The target is a GFA family protein from Gammaproteobacteria.

Target sequence: MESQHAQGRCLCGAVRFTLRGALPAIYQCHCSECRKITGSAHNASCIVPTDGFTWVQGEDSVTSYVHDSGYRSHFCSRCGSPAPNLMRNGQYFWVPAGALDDTGGMKVKAHLCVSSRASWEATAADGRQFDDVPPFDELISILGDSR

Starting nanobody, numbered sequentially rather than by an antibody scheme: QVQLQESGGGLVQAGGSLRLSCAASERDLRNAIVGWFRQGPGKEREFAAAIDWFWRITYYADSVKGRFTISRDNDKNTVYLQMNSLKPDDTAVYYCAADFNPETTIEDFLRDPDYWGQGTQVTVSS

Predicted complex (target, then binder):
């Protein structure tokens, strides 16, 4: 029996989605591209199985920007809020953690690209620390650890 | 313009090993899927192996699983194909291919990658 649905949306409400199952864990990516696209110290993200993700509305309102490096960001075309995208393997969605309405119980379990961390961020970090991006299976294992 | 340059091909005896390299110019592979296709004499081009660079997720054709290993170099814009236990049937021109669109699925890549190298010959003698 499925126990939980989390809801997410962009700021203006044009883009809406739900996640089925246990709430995902969060990783934070500190690379310079993530800092620039978010205007923040990191990009806080979730990775969820495709069969647990559902667009409620506004998939057509999601647009993207592609940087020359191949970095791509997806966002609501109306308000600019980050929006989810299907990952290339077809097995997972990437979900911006800040888009979720209910964050109770979610924890940060990994930090990626800490070698690129902003010099002004002096935050003690919980979770695993990686100088770059770990192998995907390792990251998924860490994010799936409920403890 | 993106250019993919293969190297490392050559003549090797059956049971031997080779390592192919694919270096990209003009474009960072960080967000790409990169792979190898091969075309033997009188055959259609077929997929061999691919890697999603950023996530380090790998894909292999059944014919090469366990013998070939695809990897990337963190310090270089380069993908490698380590080919072990080579057989005469592995004789082919090996082409590097890449797709830099982060929305391209693996299925789309296997069907029609955006960029191709010129190819490097691998010949496995009996």

All structures and binding outcomes here are computed predictions, not measurements.

The first variant changes the nanobody's isoleucine 33 to leucine and glutamate 103 to aspartate, and predicted binding is about the same. Leu33, in CDR1, rests against target Arg88 as isoleucine did. In CDR3, the shorter Asp103 still forms a salt bridge with target Arg72. Both mutations preserve the local chemistry, and the starting design remains the reference.

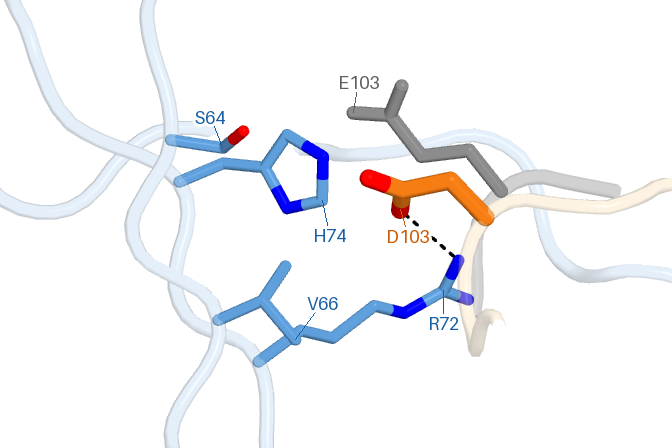
Glutamate 103 to aspartate near target Ser64, Val66, Arg72 and His74, with the old side chain gray, the new one orange and target residues blue. Here and below, any dashes link polar atoms that lie close in one sampled model; the text follows the consensus of the predictions, so the two can differ.

Mutating isoleucine 57 to tyrosine, in CDR2, leaves predicted binding essentially unchanged. Isoleucine lies against Phe136 in a target helix. Tyrosine keeps that contact, reaches target Asn89 and hydrogen-bonds to target Gln91. The added contacts bring no clear benefit here, so the mutation is not kept.

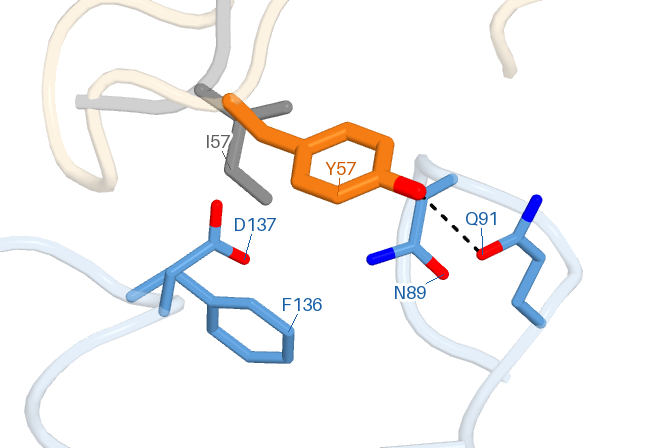
Isoleucine 57 to tyrosine, with target Asn89, Gln91, Phe136 and Asp137.

With threonine 104 changed to valine, the nanobody is neither a better nor a poorer predicted binder. This CDR3 residue hydrogen-bonds to target Arg88 through its backbone, which valine can do equally well. The threonine hydroxyl appears dispensable, and the reference stands.

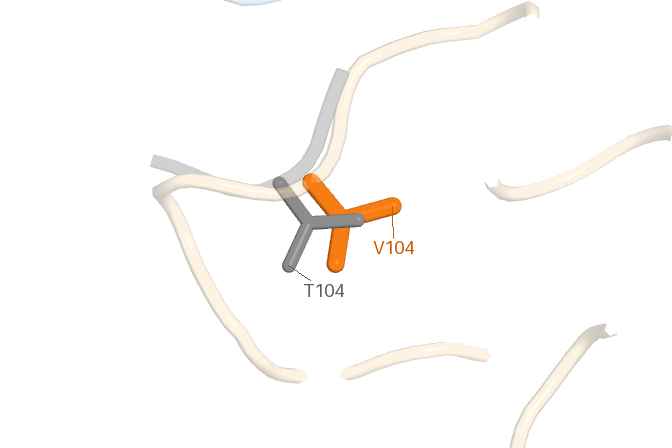
Threonine 104 to valine, with no target residue close enough to be drawn.

Combining aspartate 52 to glutamate with glutamate 103 to aspartate gives a better predicted binder. Glu52, in CDR2, retains the salt bridge to target Arg88, and its longer side chain now also lies against that arginine. Asp103 stays paired with target Arg72, while the nanobody's Asn31 picks up target Tyr71. Asp103 already appeared in a variant with no gain, which points toward Glu52, but neither mutation is tested alone. This variant becomes the reference.

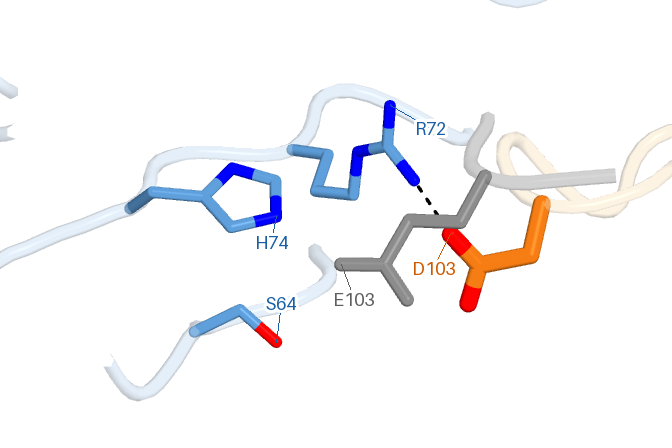
Glutamate 103 to aspartate, with target Ser64, Arg72 and His74.

Next, isoleucine 57 goes to tyrosine and threonine 104 to glutamine, and predicted binding is stronger. Tyr57 adds target Asn89 to the contact with Phe136, and Gln104 keeps the backbone bond to target Arg88. Elsewhere, the nanobody's Asn31 gains a hydrogen bond to target Ser69, Phe54 meets target Cys113, and the Pro102 backbone bonds to target Arg72. Some contacts disappear, including the Glu52 salt bridge.

Tyr57 alone made no difference in the starting design, so the gain may depend on Gln104, on the earlier mutations or on a small shift of the whole interface. Both mutations enter the reference.

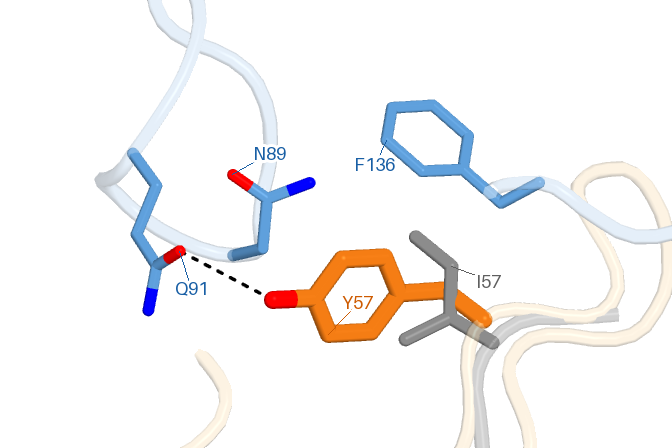
Isoleucine 57 to tyrosine, with target Asn89, Gln91 and Phe136.

Predicted binding holds level when isoleucine 33 becomes valine and aspartate 103 becomes threonine. Val33 still touches target Arg88. Thr103 gives up the salt bridge and only grazes target Val66 and Arg72, while the nanobody's Ile106 gains a backbone bond to target Arg88. The charge at 103 seems replaceable, perhaps because an exposed ion pair competes with water. Neither mutation is kept.

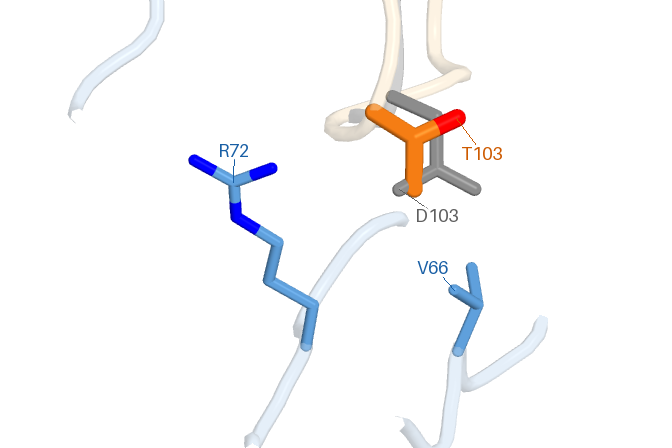
Aspartate 103 to threonine, with target Val66 and Arg72.

A variant carrying tyrosine 57 to isoleucine and proline 102 to alanine is a poorer predicted binder. Ile57 keeps target Phe136 but loses Asn89. Pro102, in CDR3, sits against target Val66, Gly70 and Arg72; alanine leaves Val66, though it adds backbone bonds to Gly70 and Arg88. The nanobody's Asn31 also loses target Ser69. Reduced packing or a more flexible loop could outweigh the new bonds, but the two mutations cannot be separated. The reference is retained.

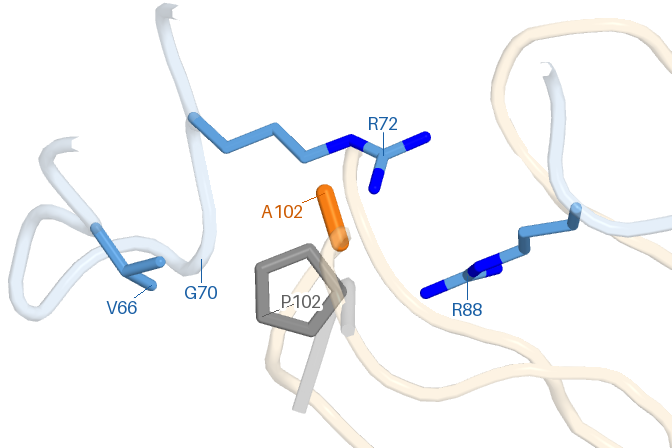
Proline 102 to alanine, with target Val66, Gly70, Arg72 and Arg88.

Changing isoleucine 106 to glutamine has no clear effect on predicted binding. The CDR3 isoleucine hardly reaches target Arg88, whereas Gln106 bonds to it backbone to backbone, and the nanobody's Arg30 gains a salt bridge with target Glu33. Neither contact uses the glutamine side chain, suggesting that this position is peripheral. Ile106 stays.

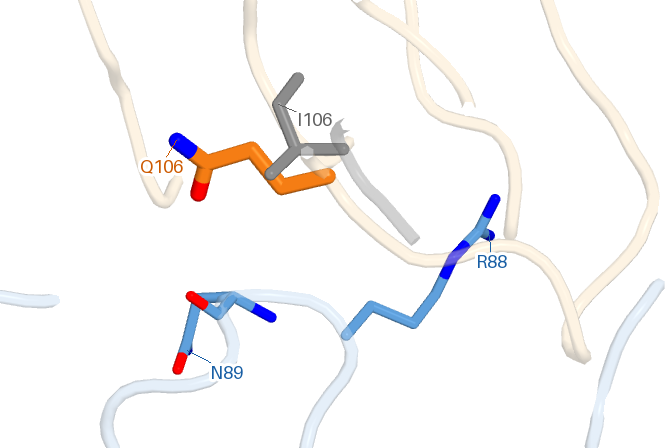
Isoleucine 106 to glutamine, with target Arg88 and Asn89.

Predicted binding is far weaker after arginine 56 is mutated to proline. In the reference, this CDR2 arginine hydrogen-bonds to the backbone of target Val133 and lies along Pro134 and Pro135. The variant yields no reliable model of the complex, so its contacts are unknown. Proline lacks arginine's reach and hydrogen-bond donors, and it may also distort the loop carrying the nanobody's Phe54 and Trp55. Arg56 is retained.

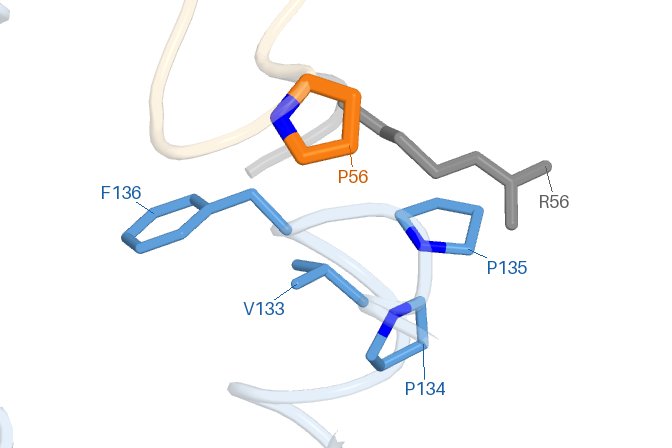
Arginine 56 to proline, with target Val133, Pro134, Pro135 and Phe136.

Glutamate 52 to leucine, together with proline 102 to isoleucine, makes a poorer predicted binder. Leu52 touches target Arg88 and Asn89 but puts a nonpolar group beside a positive charge. Ile102 keeps target Val66 and Arg72 and loses Gly70. CDR1 also rearranges: Arg27 and Asn31 lose hydrogen bonds to target Asp68 and Ser69, while Arg30 gains contacts nearby. Both variants lacking Pro102 disturb CDR1, hinting that proline helps seat the loops, although each carries a second mutation. The reference is unchanged.

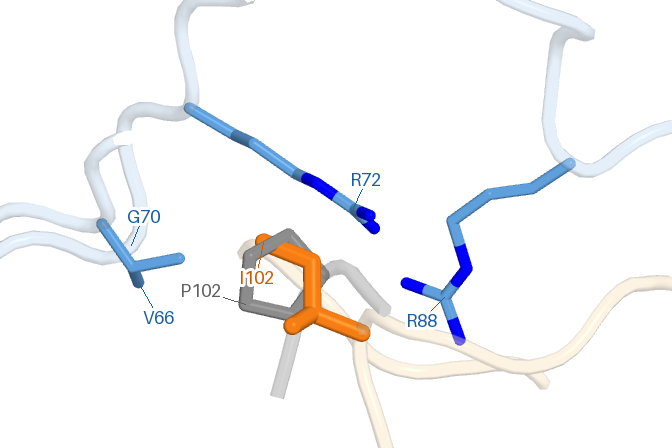
Proline 102 to isoleucine, with target Val66, Gly70, Arg72 and Arg88.

Isoleucine 33 to tyrosine produces a much poorer predicted binder. Tyr33 still contacts target Arg88, but the nanobody's Phe54 loses target Cys113 and Arg56 loses target Pro134, with small gains elsewhere. These shifts alone hardly explain so large a drop. Since variants with leucine or valine here held level, the likely problem is a ring too bulky for the space beside Arg88. Ile33 remains.

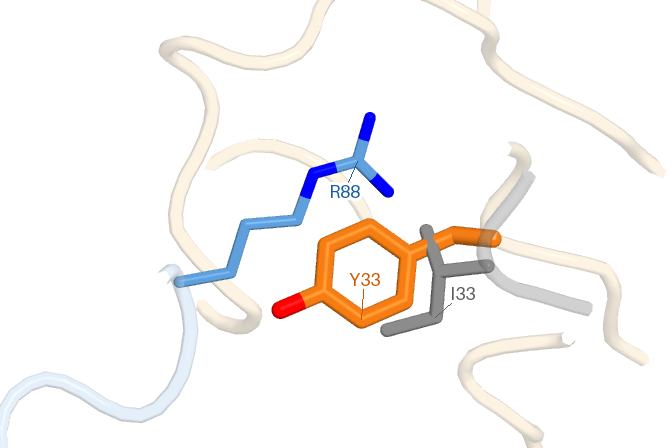
Isoleucine 33 to tyrosine, with target Arg88.

When tyrosine 57 becomes glycine, predicted binding is much weaker. No trustworthy placement on the target emerges. Glycine removes the side chain that covered target Asn89 and Phe136, and it may loosen CDR2 as well. Isoleucine and tyrosine both supply bulk against Phe136, which appears to be what this position needs. The reference keeps Tyr57.

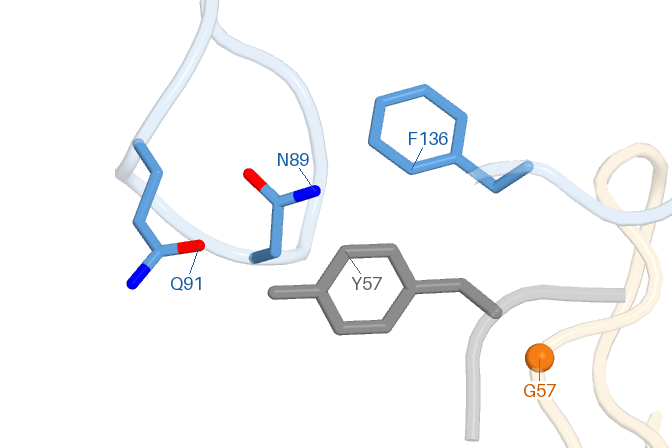
Tyrosine 57 to glycine, with target Asn89, Gln91 and Phe136.

Pairing tyrosine 57 to isoleucine with aspartate 103 to tyrosine leaves predicted binding far weaker. Ile57 still reaches target Asn89 and Phe136. Tyr103 trades the salt bridge with target Arg72 for contacts with Ser64 and Val66, and CDR1 loses hydrogen bonds to target Asp68 and Ser69. Because the Thr103 variant lost that bridge without harm, the ring's bulk is a likelier cause than the missing charge, though Ile57 may contribute. Both mutations are dropped.

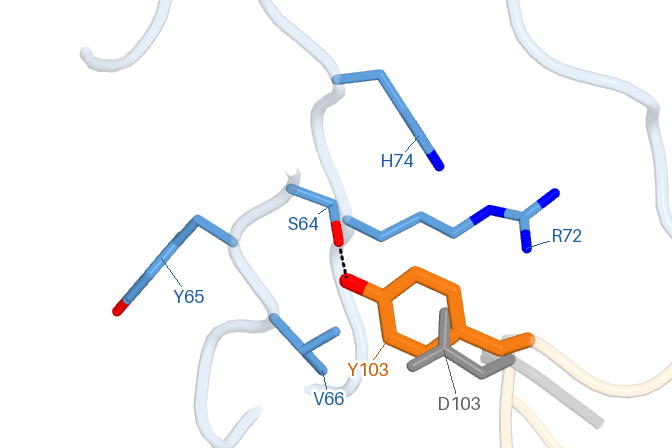
Aspartate 103 to tyrosine, with target Ser64, Tyr65, Val66, Arg72 and His74.

Reverting glutamate 52 to aspartate and tyrosine 57 to isoleucine results in a poorer predicted binder. The shorter Asp52 only brushes target Arg88, while Ile57 keeps target Asn89 and Phe136. The nanobody's Phe54 loses target Cys113, and its framework Arg72 loses a salt bridge to target Asp132. The longer side chains may together hold CDR2 in a better position, and the reference keeps both.

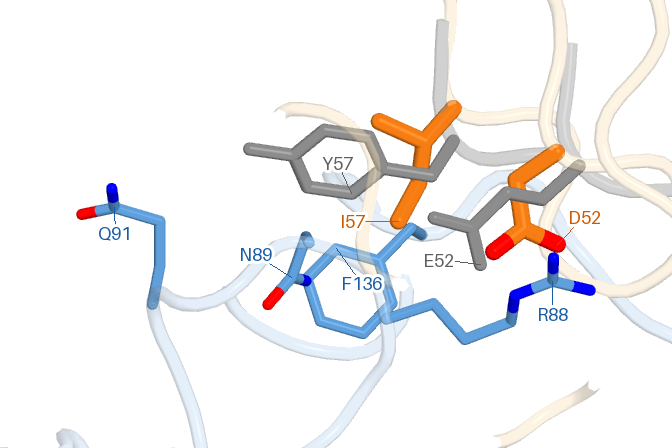
Tyrosine 57 to isoleucine and glutamate 52 to aspartate, with target Arg88, Asn89, Gln91 and Phe136.

With tryptophan 55 changed to phenylalanine and tyrosine 57 to histidine, the nanobody is a far poorer predicted binder. The complex cannot be modelled with confidence. In the reference, Trp55 nestles among target Tyr27, Ile47, Met87, Phe136 and Leu139 and bonds to Phe136 backbone to backbone. Phenylalanine may underfill this hydrophobic pocket, and histidine offers Phe136 a smaller, more polar partner. Either could be responsible, and neither is adopted.

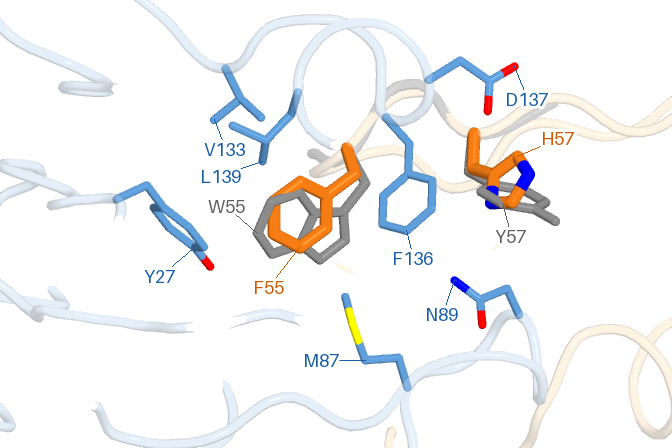
Tryptophan 55 to phenylalanine and tyrosine 57 to histidine, with target Tyr27, Met87, Asn89, Val133, Phe136, Asp137 and Leu139.

Mutating asparagine 31 to tryptophan, in CDR1, makes predicted binding stronger. Asparagine hydrogen-bonds to target Glu33 and Ser69 and touches Ser69, Gly70 and Tyr71. Tryptophan gives up the bonds to Ser69 but keeps the one to Glu33 and lies against all of these residues. Its broad ring probably covers the flat surface at Gly70 more fully, while the ring NH can still donate a hydrogen bond. This variant becomes the reference.

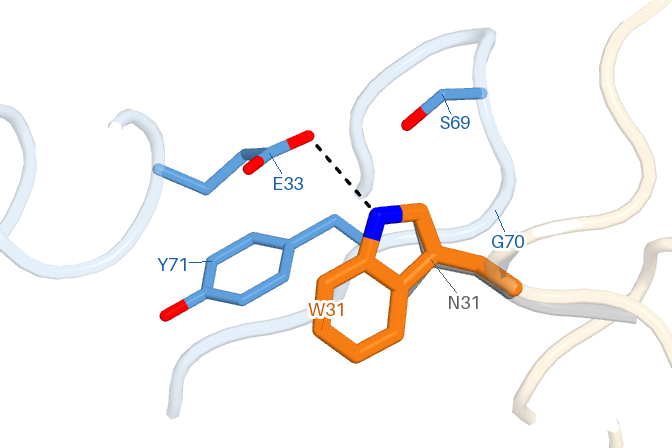
Asparagine 31 to tryptophan, with target Glu33, Ser69, Gly70 and Tyr71.

That design, carrying Trp31, Glu52, Tyr57, Asp103 and Gln104, is the best overall. It is a far better predicted binder than the start, although its modelled interface is only moderately confident.

Final sequence: QVQLQESGGGLVQAGGSLRLSCAASERDLRWAIVGWFRQGPGKEREFAAAIEWFWRYTYYADSVKGRFTISRDNDKNTVYLQMNSLKPDDTAVYYCAADFNPDQTIEDFLRDPDYWGQGTQVTVSS

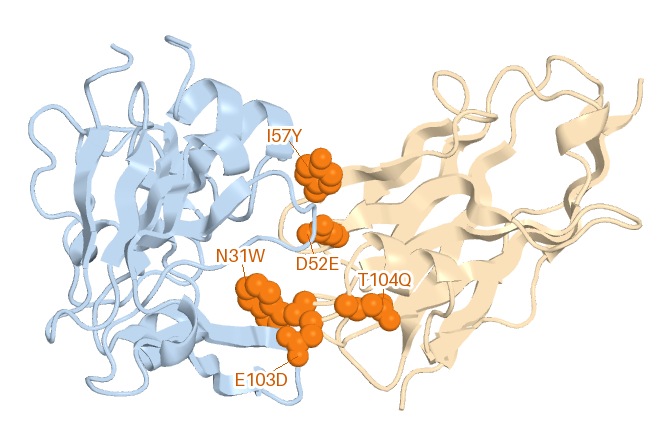
The final complex, with the target pale blue, the nanobody pale orange and side chains that differ from the start as orange spheres.

The predictions favor a binder whose CDR2 covers the target's hydrophobic patch. Trp55 fills the pocket around target Met87, Phe136 and Leu139, Arg56 runs along target Val133 to Pro135, and a substantial side chain at 57, tyrosine in the best design, covers target Phe136. In CDR1, they favor tryptophan at 31, spread over target Ser69 to Tyr71 and bonded to Glu33.

Target Arg88 appears best served by a modest aliphatic residue at nanobody position 33, glutamate at 52 and a backbone bond from 104. Beside target Val66 and Arg72, the preference is for proline at 102 and a small polar or acidic residue at 103, while 106 seems tolerant.

The predictions argue against tyrosine at 33, proline at 56 and glycine at 57. Less certainly, since these came in pairs, they argue against a smaller ring at 55, a large ring at 103 and replacing Pro102. Extra hydrogen bonds and salt bridges do not reliably strengthen predicted binding here, and side chains that fit the available space seem to matter more.